Scientist: The target is an RNA polymerase sigma factor from Calycomorphotria hydatis.

Target sequence: MSPIPRPFETHDTSGGGAHDSRRKSLFTNEFASSYWQVYAYVLTLVPQGNDADDVMQDVAVVLWEKFDEFEPGTSFGNWARAIAFRVARAFARKKTKSLGYGLDEDVLRQLAQVQSGTSELLELRQAYLNECLDRLSADDRNFVFACESKHGSVAELARQQKKPQRKLYHRLDRIRQRLAACVQHFLAKGDME

Starting minibinder sequence: MSDQEILEKFKRVASLIYEGTPESLDEAEEIIKELRAVGNYGIDYYVQPLQQVVNMKKRKLAQ

Predicted starting complex, target first:
């Protein structure tokens, strides 16, 4: 268990002022609205599907730590992807350094550049993401879309449905886990042959 | 295999994937086998996604 951080978890030590509570609420809403976009982007940056989940956790931590640097009224998704790029590149560098013993670091860097510039890999991963979204039920697919649209938010959906926000975040988390598992399944099939 | 040969083979694989014909994908797969035969984890880490693309494109052509 290592879920994406949410402000409604019981580990909140309630000592912050109204600024801290508002900061958490704003962050959680922005992150929920951009999660799938950032995940899809991270998949284009890491070779292994399992690495995507670990990178996303690191990304979430950094996004939270740097949230005061985010300019309201601009695209959170674009800002988050810029941070995700840096986090994913740092992750890949550490991984390669531990695995690439015996090769010149410049060679490894050039291999990474060739891979990242291969548009067919990006297209493949996007196709897998789209297929996995299509395999969701219509209800689940519409729910994810509403959470990820620039006009939707988990808070607004919770209000409209008269449900606690935590129930919608739990549902969204379960759907994200199913989507990630689906994508990993397709990536594993691509490794066979 | 020298570091320069590895780089050239890697770039060749990317080019063959772009071309995307059955013949080019077969050649890409042979080069990937040569790269994997080196037995270096850094090569394997970066070549694996290219193998995934070759496999998918070959599967798509077979449909």
């Amino acid at each position: 268990m290592s879920p994406i951080p949410r402000p409604f978890e019981t580990h909140d030590t309630s000592g912050g002022g109204a600024h801290d509570s508002r900061r958490k609420s704003l962050f959680t809403n922005e992150f929920a609205s951009s999660y799938w976009q950032v995940y899809a982007y991270v998949l284009t940056l890491v070779p292994q599907g399992n690495d995507a989940d670990d990178v996303m956790q690191d990304v979430a931590v950094v996004l939270w730590e740097k949230f005061d640097e985010f300019e309201p009224g601009t695209s959170f998704g674009n800002w988050a992807r810029a941070i995700a790029f840096r986090v994913a590149r740092a992750f890949a560098r550490k991984k390669t350094k531990s695995l690439g013993y015996g090769l010149d670091e410049d060679v490894l860097r050039q291999l990474a550049q060739v891979q990242s510039g291969t548009s067919e890999l990006l297209e493949l991963r996007q196709a897998y993401l789209n297929e996995c979204l299509d395999r969701l039920s219509a209800d689940d697919r519409n729910f994810v879309f509403a959470c990820e649209s620039k006009h939707g938010s988990v808070a607004e959906l919770a209000r409209q449905q008269k449900k606690p926000q935590r129930k919608l975040y739990h549902r969204l988390d379960r759907i994200r886990q199913r989507l990630a598992a689906c994508v990993q399944h397709f990536l594993a099939k691509g490794d066979m042959e | 295999m020298s570091d320069q040969e590895i780089l050239e083979k890697f770039k060749r694989v990317a080019s063959l994937i772009y071309e995307g014909t059955p013949e080019s994908l077969d050649e890409a797969e042979e080069i990937i086998k040569e790269l994997r035969a080196v037995g270096n984890y850094g090569i394997d880490y970066y070549v694996q996604p290219l193998q995934q693309v070759v496999n998918m494109k070959k599967r798509k052509l077979a449909q």

All the structures and binding effects discussed here are computed predictions, with no laboratory measurement behind them.

What happens when the binder takes Y18->F, Y46->V and M56->L together?

Colleague: That design ranks worse, so the starting sequence remains the template. Y46, in the binder's third helix, hydrogen-bonds to the target's T96 and Q115 and packs against L111 and A112. The shorter valine still touches T96 and Q115 but loses the rest. Binder positions 18 and 56 keep their contacts, so I suspect the valine, although it isn't tested alone.

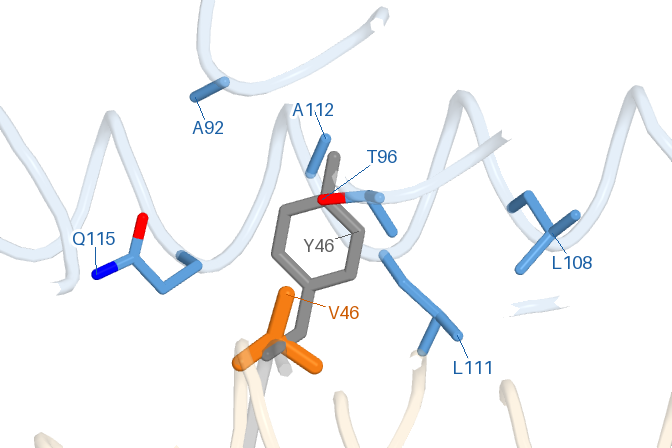
Y46->V is shown near the target's T96, L111, A112 and Q115, with the old side chain gray, the new one orange and target residues blue. Throughout, dashed lines are the polar contacts of just the one model drawn; some don't hold up in repeat predictions, and the text doesn't count them.

Scientist: What about Y45->F, next door in the same helix?

Colleague: It is predicted to impair binding severely. The tyrosine lies against the target's P47, Q48, K95 and L99. Phenylalanine keeps P47 but moves toward target L45, A88, R89 and A92, and the whole binder shifts, losing contacts with target V107, L103 and E120. Only a hydroxyl is removed, so that polar tip may help hold the ring in place.

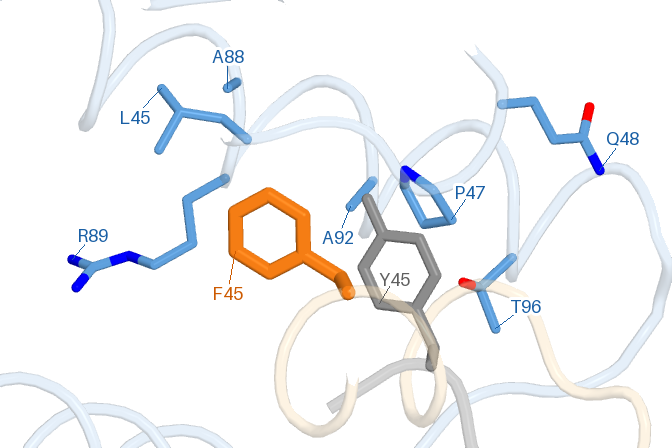
Y45->F is shown with the target's L45, P47, Q48, A88, R89 and A92.

Scientist: And Y18->K, in the binder's first helix?

Colleague: This design ranks better and becomes the template. Both side chains only graze the target's E120, and the one new contact is elsewhere, between binder N40 and target G100, so the contacts explain little. A positive charge near that glutamate is plausibly more favorable than a neutral ring.

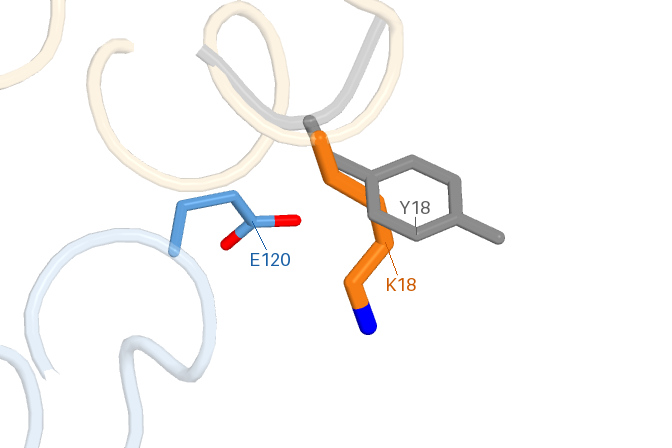
Y18->K is shown beside the target's E120.

Scientist: With K18 in place, how does F10->Y fare?

Colleague: The modelled interaction gets stronger, and Y10 joins the template. The ring, also in the first helix, still rests on the target's hydrophobic L111 and V114, though it leaves Q115. Elsewhere, binder D3 gains a hydrogen bond to the backbone of target D104, and the backbone of binder Y46 gains one to Q115. The new hydroxyl has no evident partner, so the benefit may come from slightly different seating.

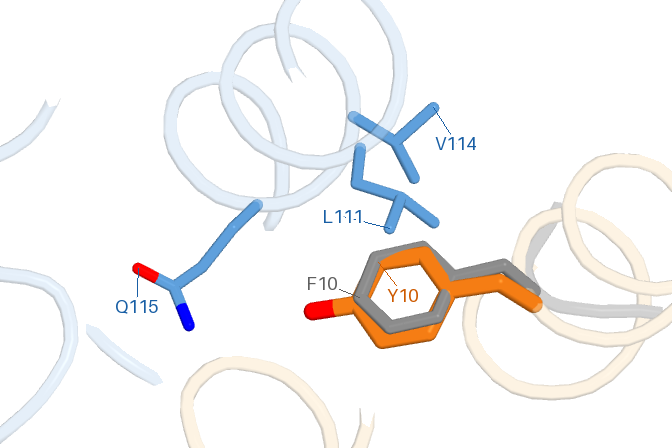
F10->Y is shown with the target's L111, V114 and Q115.

Scientist: What does Y45->W do?

Colleague: It is inferior by the score. In the template, Y45 hydrogen-bonds to the target's D51 and packs against P47, Q48, K95 and L99. Tryptophan retains just P47 and L99, and the backbone hydrogen bond between binder G42 and target L99 disappears. The larger ring seems to fit poorly in these surroundings.

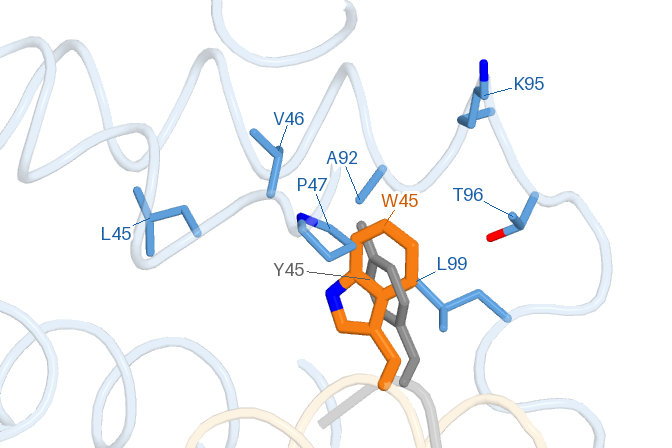
Y45->W is shown among the target's L45, V46, P47, A92, K95, T96 and L99.

Scientist: Suppose the binder has K11->R, K18->R and R59->V.

Colleague: The combination is predicted to be tolerated, ranking about level, and the template stays. R11 trades packing on the target's V114 for a hydrogen bond to Q110, and R18 forms a salt bridge with target E120. Meanwhile, valine gives up the salt bridge between binder R59 and target E193, and the two hydrogen bonds that arrived with Y10 vanish. Gains and losses may cancel.

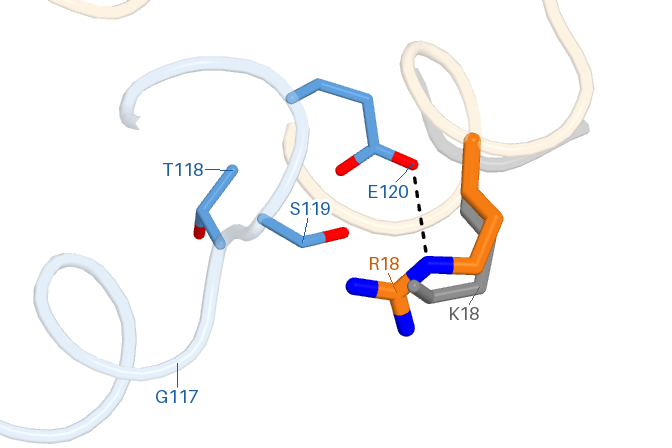
K18->R is shown near the target's G117, T118, S119 and E120.

Scientist: How about K57->Y, late in the third helix?

Colleague: That replacement is predicted to be damaging. The lysine only brushes the target's E120, whereas tyrosine packs against it and hydrogen-bonds to E123. Binder N55 loses touch with target E193, but the contacts don't clearly account for the decline. Removing a positive charge beside two glutamates may cost more than the ring supplies.

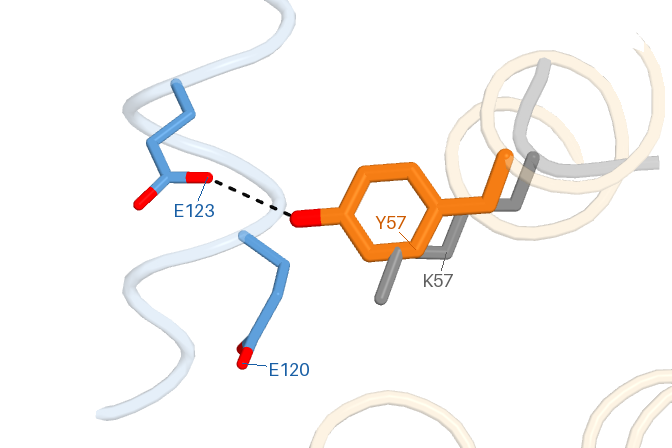
K57->Y is shown with the target's E120 and E123.

Scientist: And Y45->L?

Colleague: The design ranks far worse. Leucine loses all the tyrosine's partners, including the hydrogen bond to target D51, and touches target Y101 instead. Binder Y41 and G42 also let go of target L99. Hydrophobicity alone apparently isn't enough here, as leucine has neither a broad ring nor a hydrogen-bond donor in its side chain.

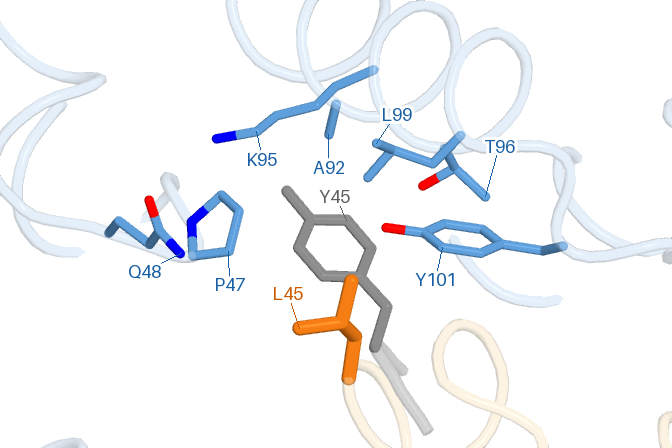
Y45->L is shown with the target's P47, Q48, K95, L99 and Y101.

Scientist: What comes of combining L7->A, Y46->F and P49->L?

Colleague: The modelled interaction gets much weaker. Binder A7 still touches the target's Q110. F46 keeps packing on target T96, L111 and Q115, but loses P47, A112 and both hydrogen bonds. Binder P49 sits against target Q48 and L121, while leucine there makes only glancing contacts. Either of those third-helix replacements could disturb the fit, and this design can't apportion the blame.

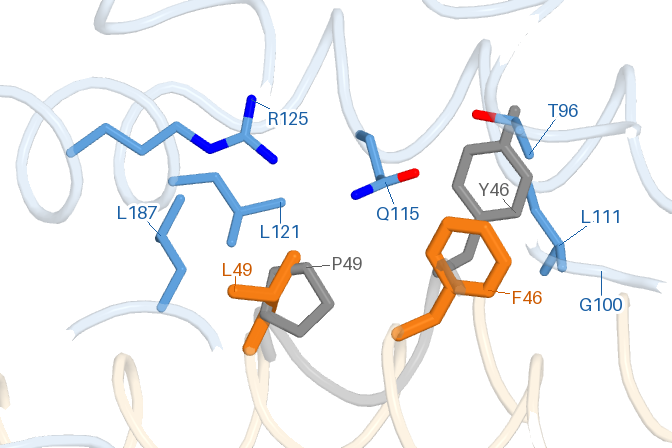
Y46->F and P49->L are shown with the target's T96, L111, Q115, L121, R125 and L187.

Scientist: What about Y41->E, Y46->S and R59->Q together?

Colleague: They are far inferior by the score. No reliable bound arrangement emerges, so I can't describe new contacts. The replacements remove the ring that binder Y41 lays on target L99, the large Y46 side chain that reaches target L111 and A112, and the charge that pairs binder R59 with target E193.

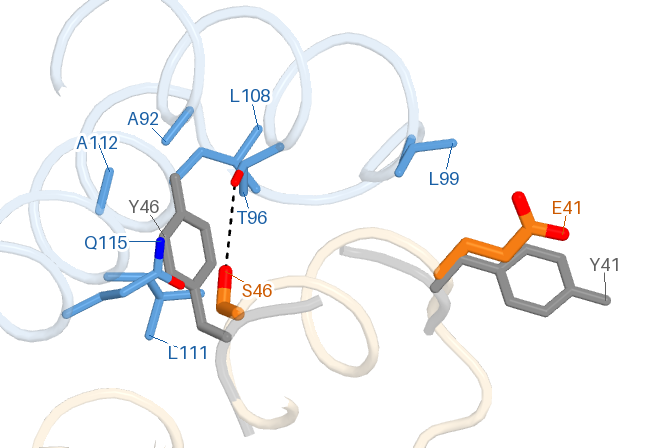
Y46->S and Y41->E are shown with the target's T96, L99, L111, A112 and Q115.

Scientist: And Y41->E by itself?

Colleague: Predicted binding is essentially unchanged, and the template keeps Y41. Glutamate packs against the target's L99 as tyrosine does, so a ring seems dispensable at the start of this helix. That points toward Y46->S in the previous design, especially as R59 is also lost in a tolerated combination, though serine isn't isolated.

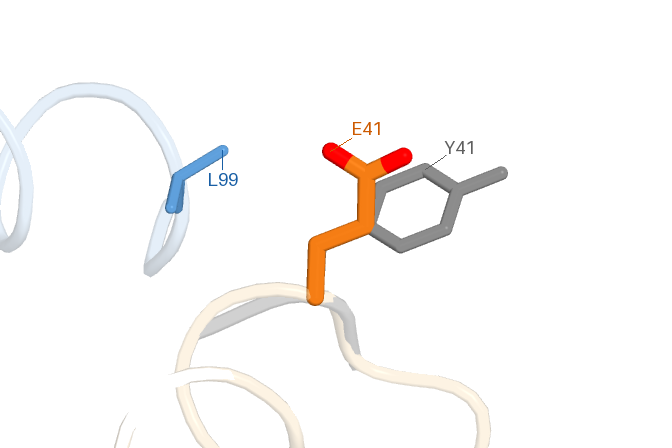
Y41->E is shown beside the target's L99.

Scientist: How does the binder do with D3->N, Q48->E and V53->L?

Colleague: That set is predicted to impair binding. N3 keeps packing on the target's V107 but loses the hydrogen bond to the D104 backbone. Binder Q48 hydrogen-bonds to target D191, whereas glutamate loses that bond and may be repelled by the aspartate. L53 adds target L124 to its contacts with E120 and L121, yet binder Y46 loses both hydrogen bonds. The polar losses may outweigh the extra packing.

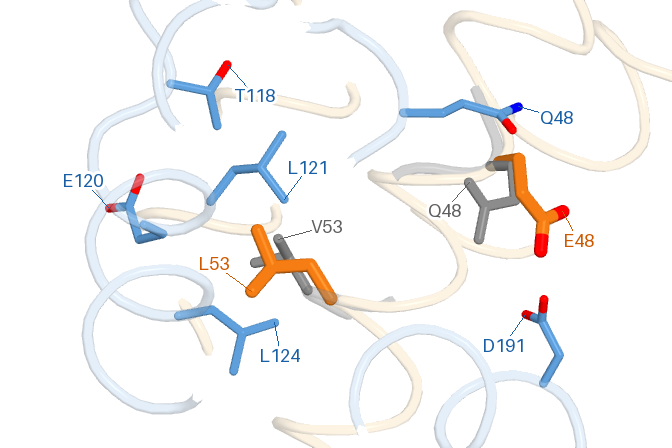
V53->L and Q48->E are shown with the target's Q48, E120, L121, L124 and D191.

Scientist: What does Y46->N do?

Colleague: It ranks much worse. Asparagine preserves the hydrogen bond to the target's T96 and a contact with L111, but loses P47, A112 and Q115. That bond alone evidently can't stand in for tyrosine, which suggests that the ring's broad packing matters.

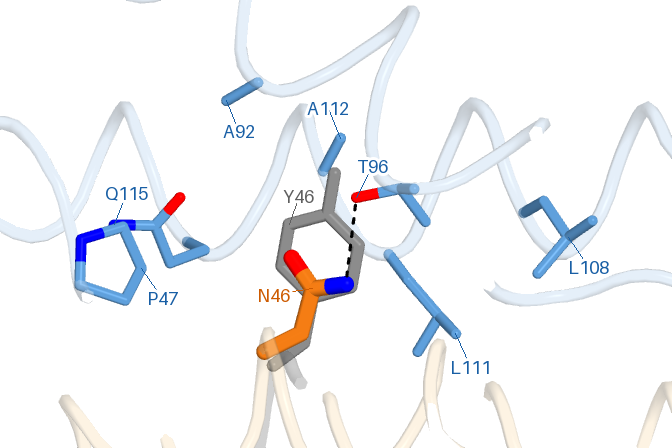
Y46->N is shown with the target's P47, T96, L111, A112 and Q115.

Scientist: And L50->A, one turn further along?

Colleague: The replacement is predicted to be very damaging. Leucine makes only slight contact with the target's T118, and alanine has no stable partner, which hardly explains so large a drop. However, binder Y46 loses its hydrogen bond to target Q115, and binder Q52 loses one to target D191. Leucine may support the binder's own packing and so position those neighbors.

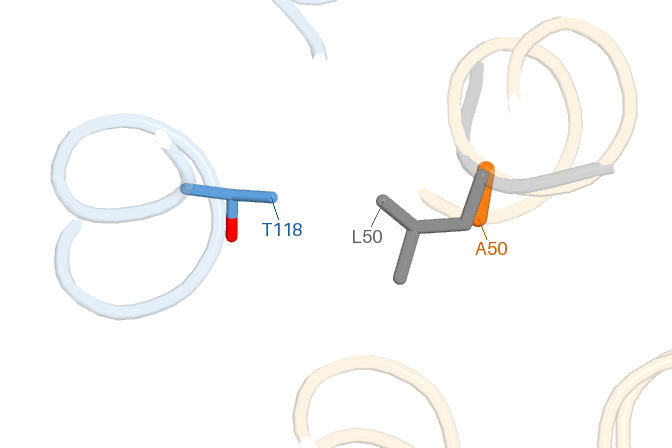
L50->A is shown near the target's T118.

Scientist: What happens with Y10->W?

Colleague: Modelled binding weakens sharply. Tryptophan keeps the target's L111 but exchanges V114 for Q115. Binder Y46 loses its packing on L111 and A112, and binder Q48 loses its hydrogen bond to target D191. Positions 10 and 46 share L111, so the bulkier ring probably crowds Y46 out.

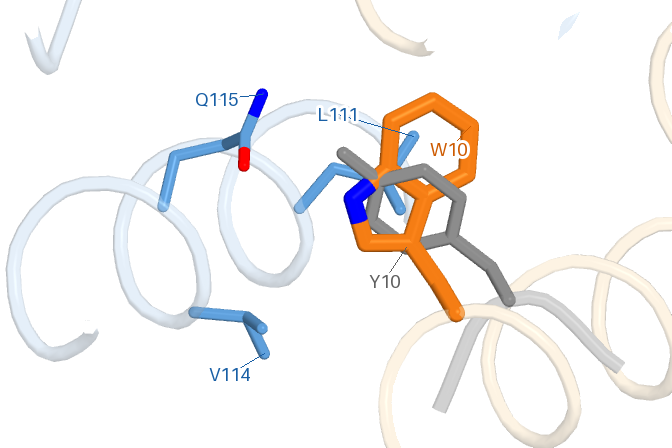
Y10->W is shown with the target's L111, V114 and Q115.

Scientist: How about G42->Q, Y45->W and M56->Y?

Colleague: Together they are predicted to be advantageous, and this becomes the template. Binder G42 offers only a backbone hydrogen bond to target L99, while glutamine packs against T96, L103 and L108 and hydrogen-bonds to the L103 backbone. Binder W45 now bonds to the backbone of target L45 and nestles among V46, P47, D51, F91, A92, K95 and T96. Binder Y56 keeps methionine's contact with target L124 and adds Y128.

Since Y45->W alone ranks worse, its effect seems to depend on its companions. Q42 may reseat the helix so that tryptophan fits, but neither Q42 nor Y56 is tested separately.

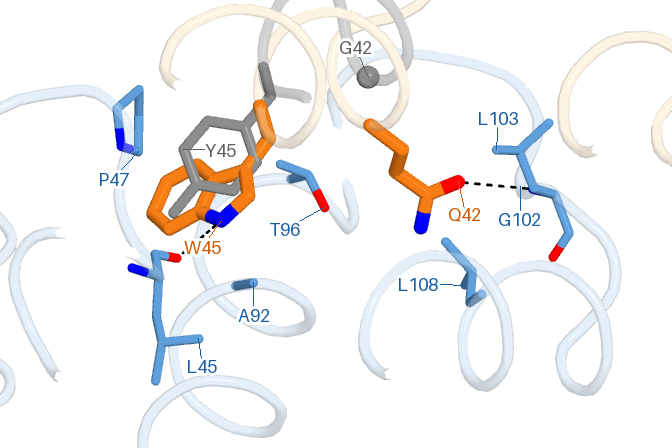
Y45->W and G42->Q are shown with the target's L45, P47, A92, T96, L103 and L108.

Scientist: Which design is best overall?

Colleague: That last one, which ranks far better than the start and has a confidently predicted interface. It carries F10->Y, Y18->K, G42->Q, Y45->W and M56->Y.

Final sequence: MSDQEILEKYKRVASLIKEGTPESLDEAEEIIKELRAVGNYQIDWYVQPLQQVVNYKKRKLAQ

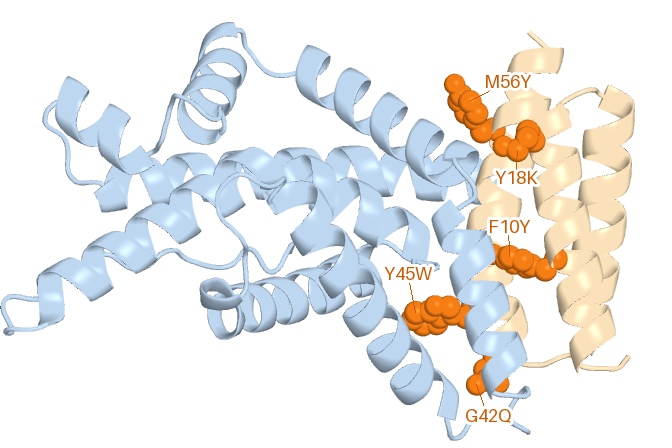
The final complex is shown with the target pale blue, the binder pale orange and the side chains that differ from the start as orange spheres.

Scientist: So what does this target want from a binder?

Colleague: The predictions favor an interface carried by the third helix, with support from the first. Binder position 46 favors tyrosine against the target's L111, A112 and Q115, and position 10 favors tyrosine on L111 and V114. Position 45 favors a ring that can donate a hydrogen bond: tyrosine, or tryptophan when accompanied by Q42 and Y56. Leucine is preferred to alanine at 50. Around the edges, the favored design has lysines at 18 and 57 near target E120, and glutamine at 48 facing target D191. Position 41 appears more forgiving.

The predictions argue against smaller side chains at 46, phenylalanine or leucine at 45, tryptophan at 10 and, more tentatively, a negative charge at 48.